User: A binder for this bacterial MAE-28990/MAE-18760-like HEPN domain-containing protein has to cover a largely helical surface where oily side chains lie among charged and hydrogen-bonding ones. How does a 63-residue minibinder meet that mixture?

Target: MQNTLGIYADRKEEINFYFSIMVDLDKNSQNIKTINNNKFYKIIKSNFLLMLYNLVEACIVSGMMEIYENLKNDDCSYNSVIKEIQLLWSNYKINEIYGPATGRSAYENRVQQIIDSIIKNSPLILTKDSLGINGNLDARKIKYICDKHKIRYTLKNDGASLEIVKKRRNDLAHGDVSFSECARDLPIDDLEKIMDEVLIFSDDILQGMKRYYDGKMYRISQPS

Starting binder: NAEERFYYIFSLFGKYILLASSGAPEEEVRRTKEEFDKEASELIASGEVSENIEAILRVFMRF

Backbone model:
């Protein structure tokens, strides 16, 4: 988990620095060397929300990929992992069958590949695609990912601010708002509260992932 | 005009983050970041931005 914890620490430092500049701009909105800071400040606030979303996504994806890599390095197979990982893998493989494949023989071949992998005790491979992350991370989705892997966590807040961040990111991505409009209604004090809640929630999840990773909690208990 | 230039450059960074988090093609993501880094560097070099704005641009360039 060291790589993911490094990502979190670096992004947190950048976000705190960026926020300190936003505070200065908020206080000095009328003191301009070149341009209208009011319009500029609105765009800066919107980019701040995107930085928060980027921290959450980067940390969750990196953390899960490190767990999957550790599972691979342990040569885990279907028969050596906990039930939750077995279900996750088989559900992903079933969804792959319904994907681009058409016709009965393609379906039968995919089902046979799943059966052969189980019987032969082949290494179980999980990828980012099994997470279903595509601009949709909030507290509910993160808890769902954790619960599906049996990753335990202890939360200091309910993560409501992640829903705000996700919504505003999606409003921009869909073209529903401009960068000037996205965070116009959010004063600096609200942005600070959002930042603090996002950073704390993300840290709490990452500590849960770290315990899971260090304890190899994805595998069934094996004699050392 | 300076306002349009600043709006464009800061919106490029936002676009980069959105593309990176939405599964856009890697070449489009990379090209958007490269354009931002170029435009941000040129803006800093122009001397037309405050110290605070320059600091923000340099944070973005490290992404």
């Amino acid at each position: 988990m060291q790589n993911t914890l490094g990502i979190y620490a670096d992004r947190k430092e950048e976000i705190n620095f960026y926020f300190s500049i936003m505070v200065d701009l908020d206080k000095n909105s009328q003191n301009i060397k070149t341009i209208n800071n009011n319009k500029f400040y609105k765009i800066i606030k919107s980019n701040f929300l995107l930085m928060l979303y980027n921290l959450v996504e980067a940390c969750i994806v990196s953390g899960m990929m490190e767990i999957y890599e550790n599972l691979k390095n342990d040569d885990c197979s279907y028969n050596s992992v906990i039930k939750e990982i077995q279900l996750l893998w088989s559900n992903y493989k079933i969804n792959e069958i319904y994907g681009p494949a058409t016709g009965r023989s393609a379906y039968e071949n995919r089902v046979q590949q799943i059966i052969d992998s189980i019987i032969k005790n082949s290494p179980l491979i999980l990828t980012k695609d099994s997470l279903g992350i595509n601009g949709n991370l909030d507290a509910r989705k993160i808890k769902y990912i954790c619960d599906k892997h049996k990753i335990r966590y202890t939360l200091k807040n309910d993560g409501a601010s992640l829903e705000i961040v996700k919504k505003r990111r999606n409003d921009l991505a869909h073209g529903d708002v401009s960068f000037s409009e996205c965070a116009r209604d959010l004063p600096i004090d609200d942005l600070e509260k959002i930042m603090d809640e996002v950073l704390i929630f993300s840290d709490d999840i990452l500590q849960g992932m770290k315990r899971y990773y260090d304890g190899k909690m994805y595998r069934i208990s094996q004699p050392s | 005009n300076a306002e349009e230039r600043f709006y464009y450059i800061f919106s490029l960074f936002g676009k980069y983050i959105l593309l990176a988090s939405s599964g856009a093609p890697e070449e489009e993501v990379r090209r958007t970041k490269e354009e931002f880094d170029k435009e941000a560097s040129e803006l800093i070099a122009s001397g037309e931005v405050s110290e605070n704005i320059e600091a923000i641009l340099r944070v973005f360039m490290r992404f």

Expert: It uses mainly its first and third helices. Helix 1 lies along target F40, I44 and L50 and reaches R169, while helix 3 covers target F17, Y18 and I21. All structures and binding effects here are computed rather than measured, and may be mistaken. Each variant is compared with the parent sequence, meaning the best design so far.

User: What does E48R do?

Expert: It is predicted to be tolerated, with no real gain, so the parent sequence stays. Binder E48 sits in a loop and makes a backbone hydrogen bond to target T34. The variant has no reliable modelled pose, so the fate of that bond is unknown.

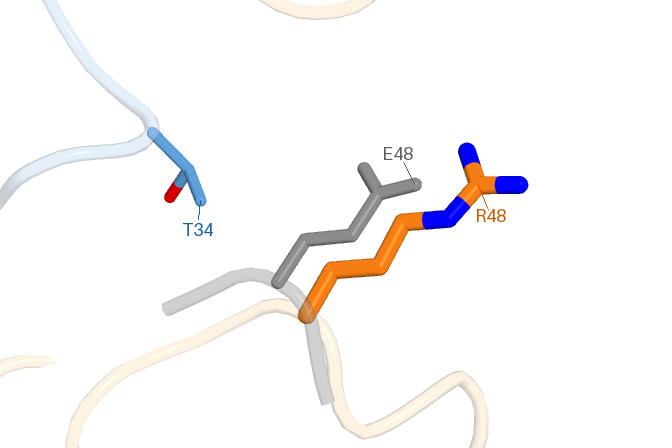
E48R beside target T34, with the old side chain gray, the new one orange and target residues blue. Throughout, dashed lines are the polar contacts of just the one model drawn; the text counts only contacts that most of the models share.

User: And G14Y+V59L?

Expert: The pair is expected to hurt. Binder G14 in helix 1 only grazes target N47, L50 and F179, while V59 in helix 3 rests on target E14 and F17. Neither replacement can be placed with confidence. Tyrosine may crowd a spot where glycine lets the helix approach closely, but leucine could also be responsible.

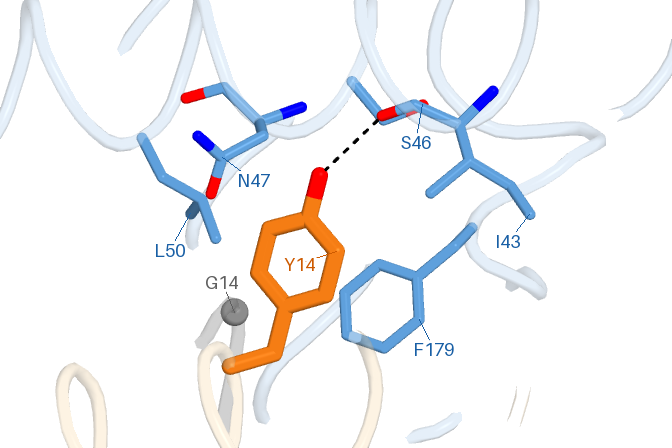
G14Y among target I43, S46, N47, L50 and F179.

User: How does A2F+F63H fare?

Expert: Predicted binding is about unchanged, and neither substitution is kept. Binder position 2 in helix 1, previously without a steady partner, now touches target I35. At the binder's tail, F63 lies against target R11, M51 and N54; histidine retains only R11 and adds a hydrogen bond to target E14. Binder S22 gains a hydrogen bond to target R169, while binder R62 loses its salt bridge to E14. The gains and losses may cancel.

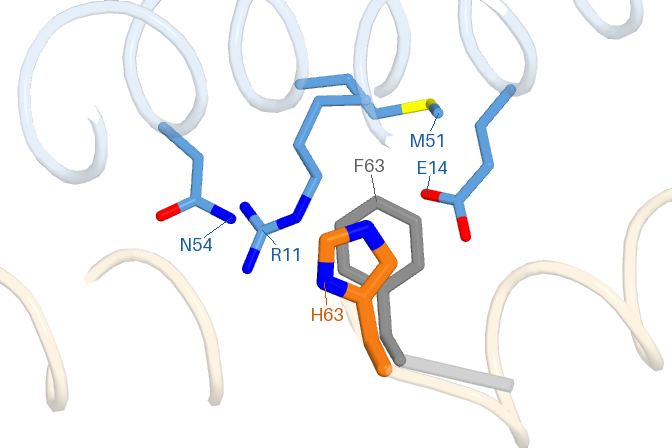
F63H with target R11, E14, M51 and N54.

User: What about S21T?

Expert: This substitution is predicted to be advantageous and enters the parent sequence. Binder S21 in helix 1 touches target Y53 and hydrogen-bonds to R169. Threonine preserves these contacts, reaches target E57 and forms a backbone-to-backbone hydrogen bond with target G135. Binder S22 also bonds to R169. The extra methyl group probably improves the fit without sacrificing the hydroxyl.

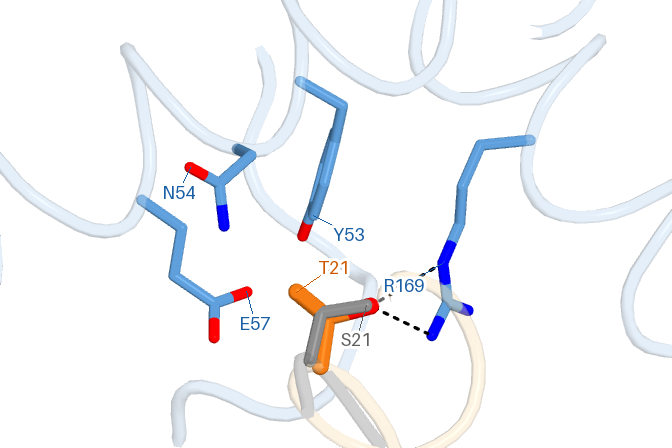
S21T with target Y53, N54, E57 and R169.

User: What happens with I17Y?

Expert: The variant is expected to be a weaker binder. Binder I17 in helix 1 sits against target L50 and N54, and no dependable pose emerges with tyrosine. Its long, rigid ring may not fit the space that isoleucine occupies, so I17 stays.

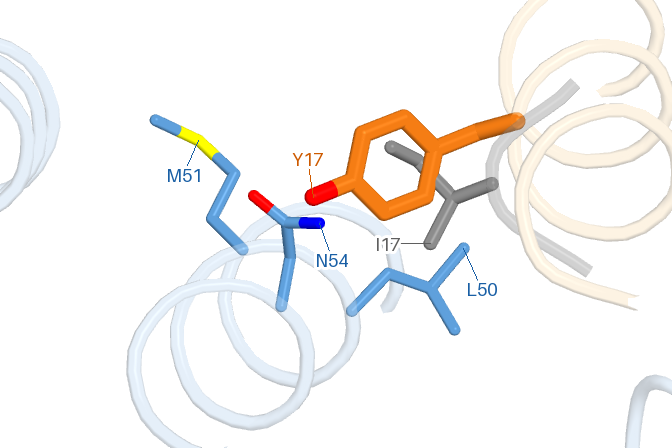
I17Y near target L50, M51 and N54.

User: And L18E?

Expert: It is predicted to be damaging. Binder L18 in helix 1 nestles among target L50, R169, L172 and A173, with a backbone hydrogen bond to R169. Glutamate's placement is uncertain. Although it could in principle pair with the arginine, the cost of putting a charge in this mostly nonpolar patch probably dominates.

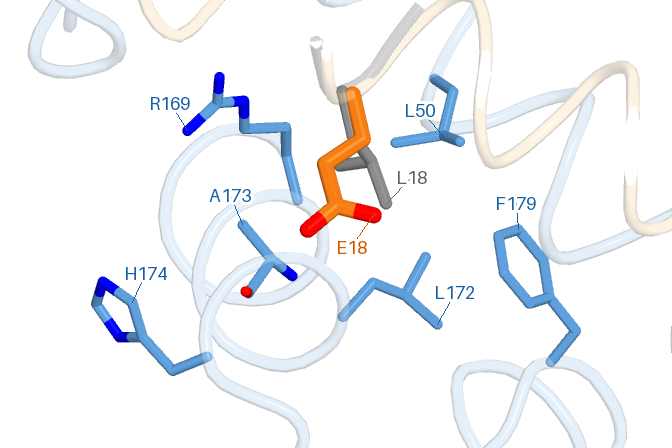
L18E among target L50, R169, L172 and A173.

User: What is the effect of F13Y+N52L?

Expert: Together they are expected to hurt. Binder position 13 in helix 1 skims target N47 and M51 with either ring, and position 52 in helix 3 touches target I21 before and after. These contacts do not explain the decline.

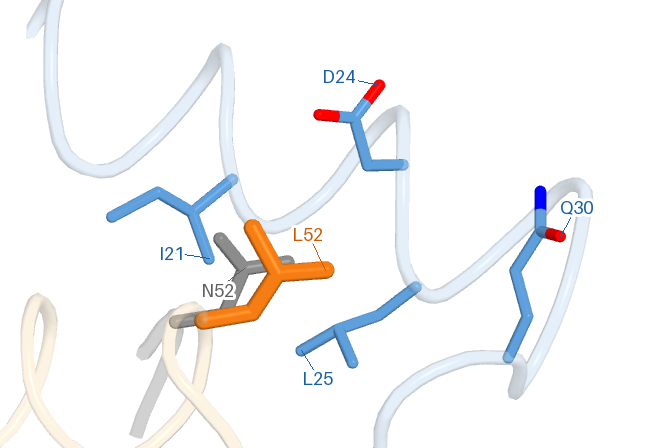
N52L near target I21, D24, L25 and Q30.

User: How about L18K+F63V?

Expert: A much weaker binder is expected. The variant replaces both the binder leucine lying against target L50, L172 and A173 and the terminal ring covering target R11, M51 and N54. Its pose is too uncertain to assign new contacts. Lysine may suit the oily patch poorly, as glutamate seems to, and valine may be too short to replace the ring, but their effects cannot be separated.

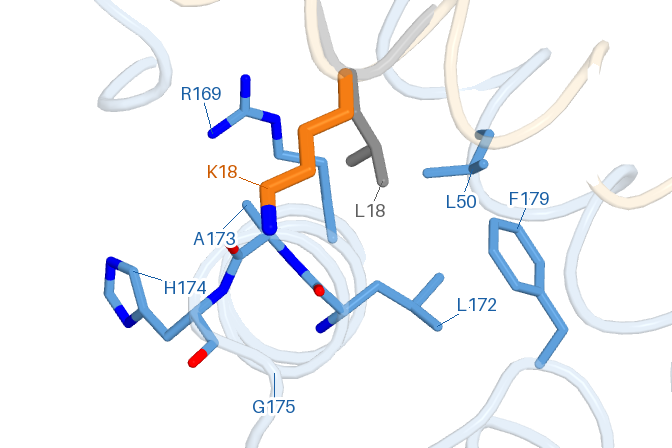
L18K, laid onto the parent sequence's pose, with target L50, R169, L172 and A173.

User: What does S11M do?

Expert: It is expected to help greatly, and joins T21 in the parent sequence. Binder S11 in helix 1 hardly reaches target I43 and F179, whereas methionine settles against F179. Binder F63 also picks up contacts with target E14 and I15. A long, flexible, nonpolar side chain plausibly covers aromatic surface that serine leaves open.

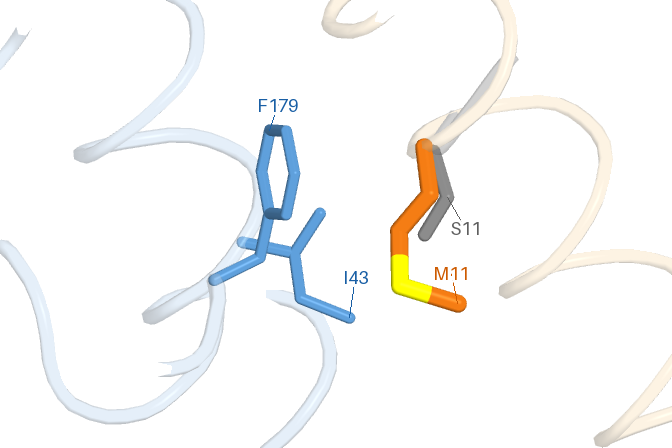
S11M with target I43 and F179.

User: And L18I+F60Y?

Expert: This pair is predicted to be highly advantageous, and both substitutions are carried forward. Binder I18 keeps leucine's contacts with target L50, L172 and A173 and the backbone hydrogen bond to R169, though it no longer leans on that arginine. In helix 3, Y60 retains phenylalanine's packing against target Y18, N47 and M51 and adds hydrogen bonds to Y18 and N47. Binder M11 now reaches target I43 too. Giving polar partners to groups beside the ring is a plausible source of the gain, but neither substitution is assessed alone.

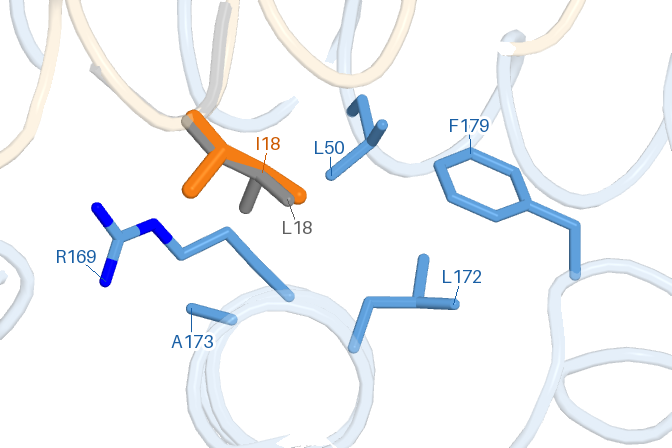
L18I among target L50, R169, L172, A173 and F179.

User: What follows from V59K?

Expert: It is expected to hurt badly. In the parent sequence, binder V59 lies against target F17 and Y18, and lysine holds only F17. Binder F13 loses target N47 and M51, and binder I17 loses target N54, although binder Y7 gains a hydrogen bond to the backbone of target N36. A charge on this aromatic surface may shift how both helices sit.

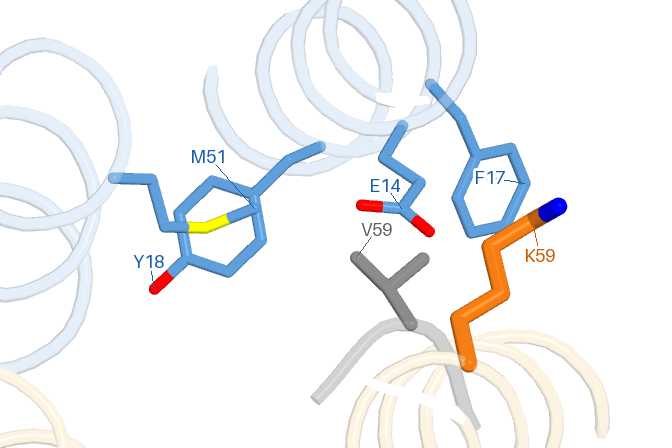
V59K with target E14, F17, Y18 and M51.

User: How does F10R fare?

Expert: This substitution is predicted to be severely damaging. Binder F10 in helix 1 presses on target F40 and I44 and makes a backbone hydrogen bond to N47. The arginine variant yields no trustworthy pose. Its charged end is probably a poor replacement for a ring on such a greasy surface.

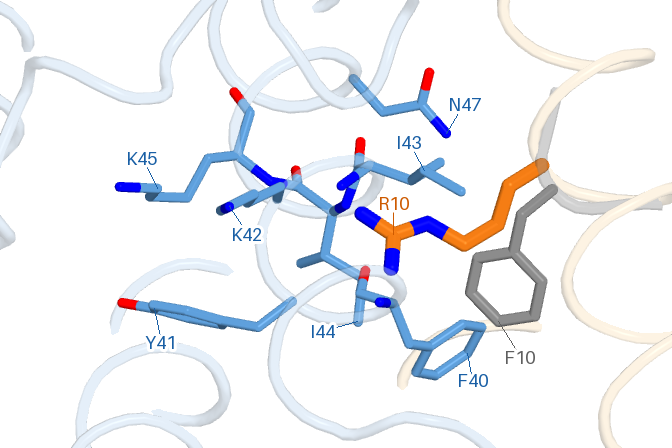
F10R, laid onto the parent sequence's pose, with target F40, I43, I44 and N47.

User: And F10T, at the same position?

Expert: That variant is also expected to be a weaker binder, though the drop is smaller. Threonine keeps the backbone hydrogen bond to target N47 but gives up F40 and I44. Binder E3 and F6 contact those two residues instead, apparently without making up the loss. Both results suggest that position 10 needs nonpolar bulk.

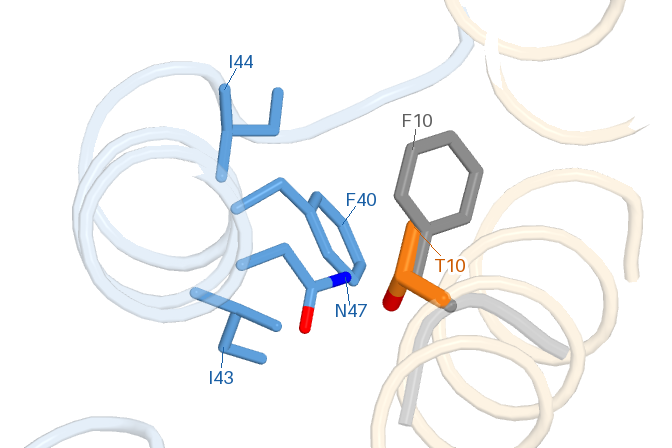
F10T with target F40, I43, I44 and N47.

User: What about Y7Q+I56W?

Expert: The combination is predicted to be damaging. Binder Y7 in helix 1 covers target K39, F40 and I43, and glutamine loses F40. In helix 3, W56 keeps isoleucine's contacts with target Y18, I21 and I44, extends to M22, L25 and F40, and hydrogen-bonds to the Y18 backbone. Wider contact need not mean a better fit: the indole may be too bulky, or losing the ring at position 7 may outweigh it.

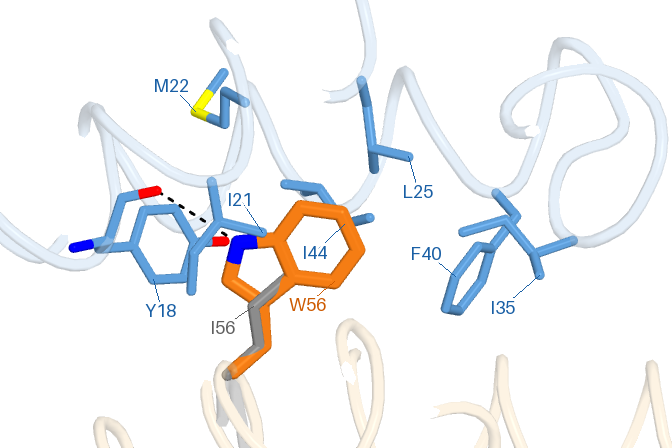
I56W among target Y18, I21, M22, L25, F40 and I44.

User: What does T21Y+N52M do?

Expert: It is expected to hurt, so the parent sequence stands. Binder Y21 touches target E57 and A58 but gives up threonine's contact with Y53 and its hydrogen bonds to G135 and R169. Binder S22 also lets go of R169. Binder M52 keeps target I21 and adds L25. The lost hydrogen bonds are a likely cause, though methionine's share is unknown.

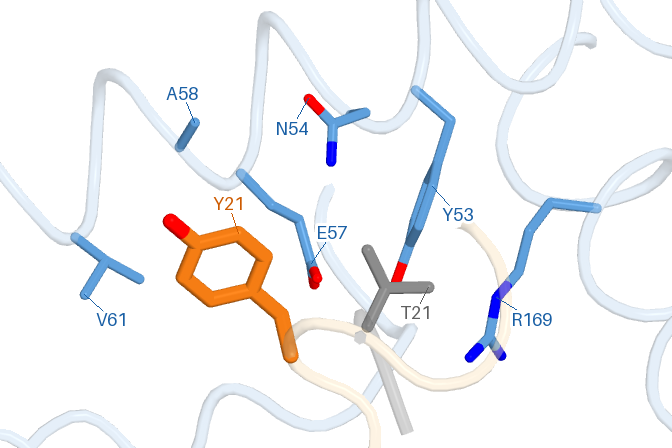
T21Y with target Y53, E57, A58 and R169.

User: Which design comes out best overall?

Expert: The one carrying S11M+L18I+S21T+F60Y. It is expected to be a much stronger binder than the start, and its interface is modelled with confidence.

Its sequence: NAEERFYYIFMLFGKYIILATSGAPEEEVRRTKEEFDKEASELIASGEVSENIEAILRVYMRF

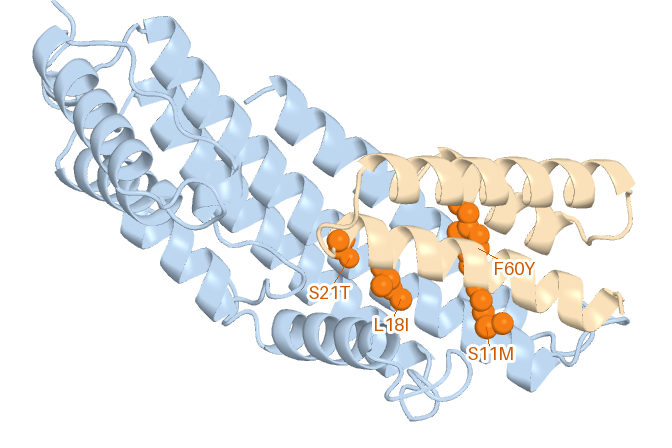
The final complex, with the target pale blue, the binder pale orange and the side chains changed by S11M+L18I+S21T+F60Y as orange spheres.

User: So what does this target want from a binder?

Expert: The predictions favor well-fitted nonpolar side chains along helix 1: an aromatic ring at binder position 10 against target F40 and I44, methionine at 11 against target I43 and F179, and branched aliphatic residues at 17 and 18 around target L50. At binder position 21 they favor threonine, small and able to hydrogen-bond near target R169.

On helix 3, the preferred design keeps compact hydrophobic residues at 56 and 59 over target F17, Y18 and I21. It also has tyrosine at 60 bonding to target Y18 and N47, a choice supported only together with binder I18.

The predictions argue against charge at binder positions 10, 18 and 59, a small side chain at 10, and tyrosine at 17. Large rings at 14, 21 and 56 also look unfavorable, though that evidence comes only from paired substitutions.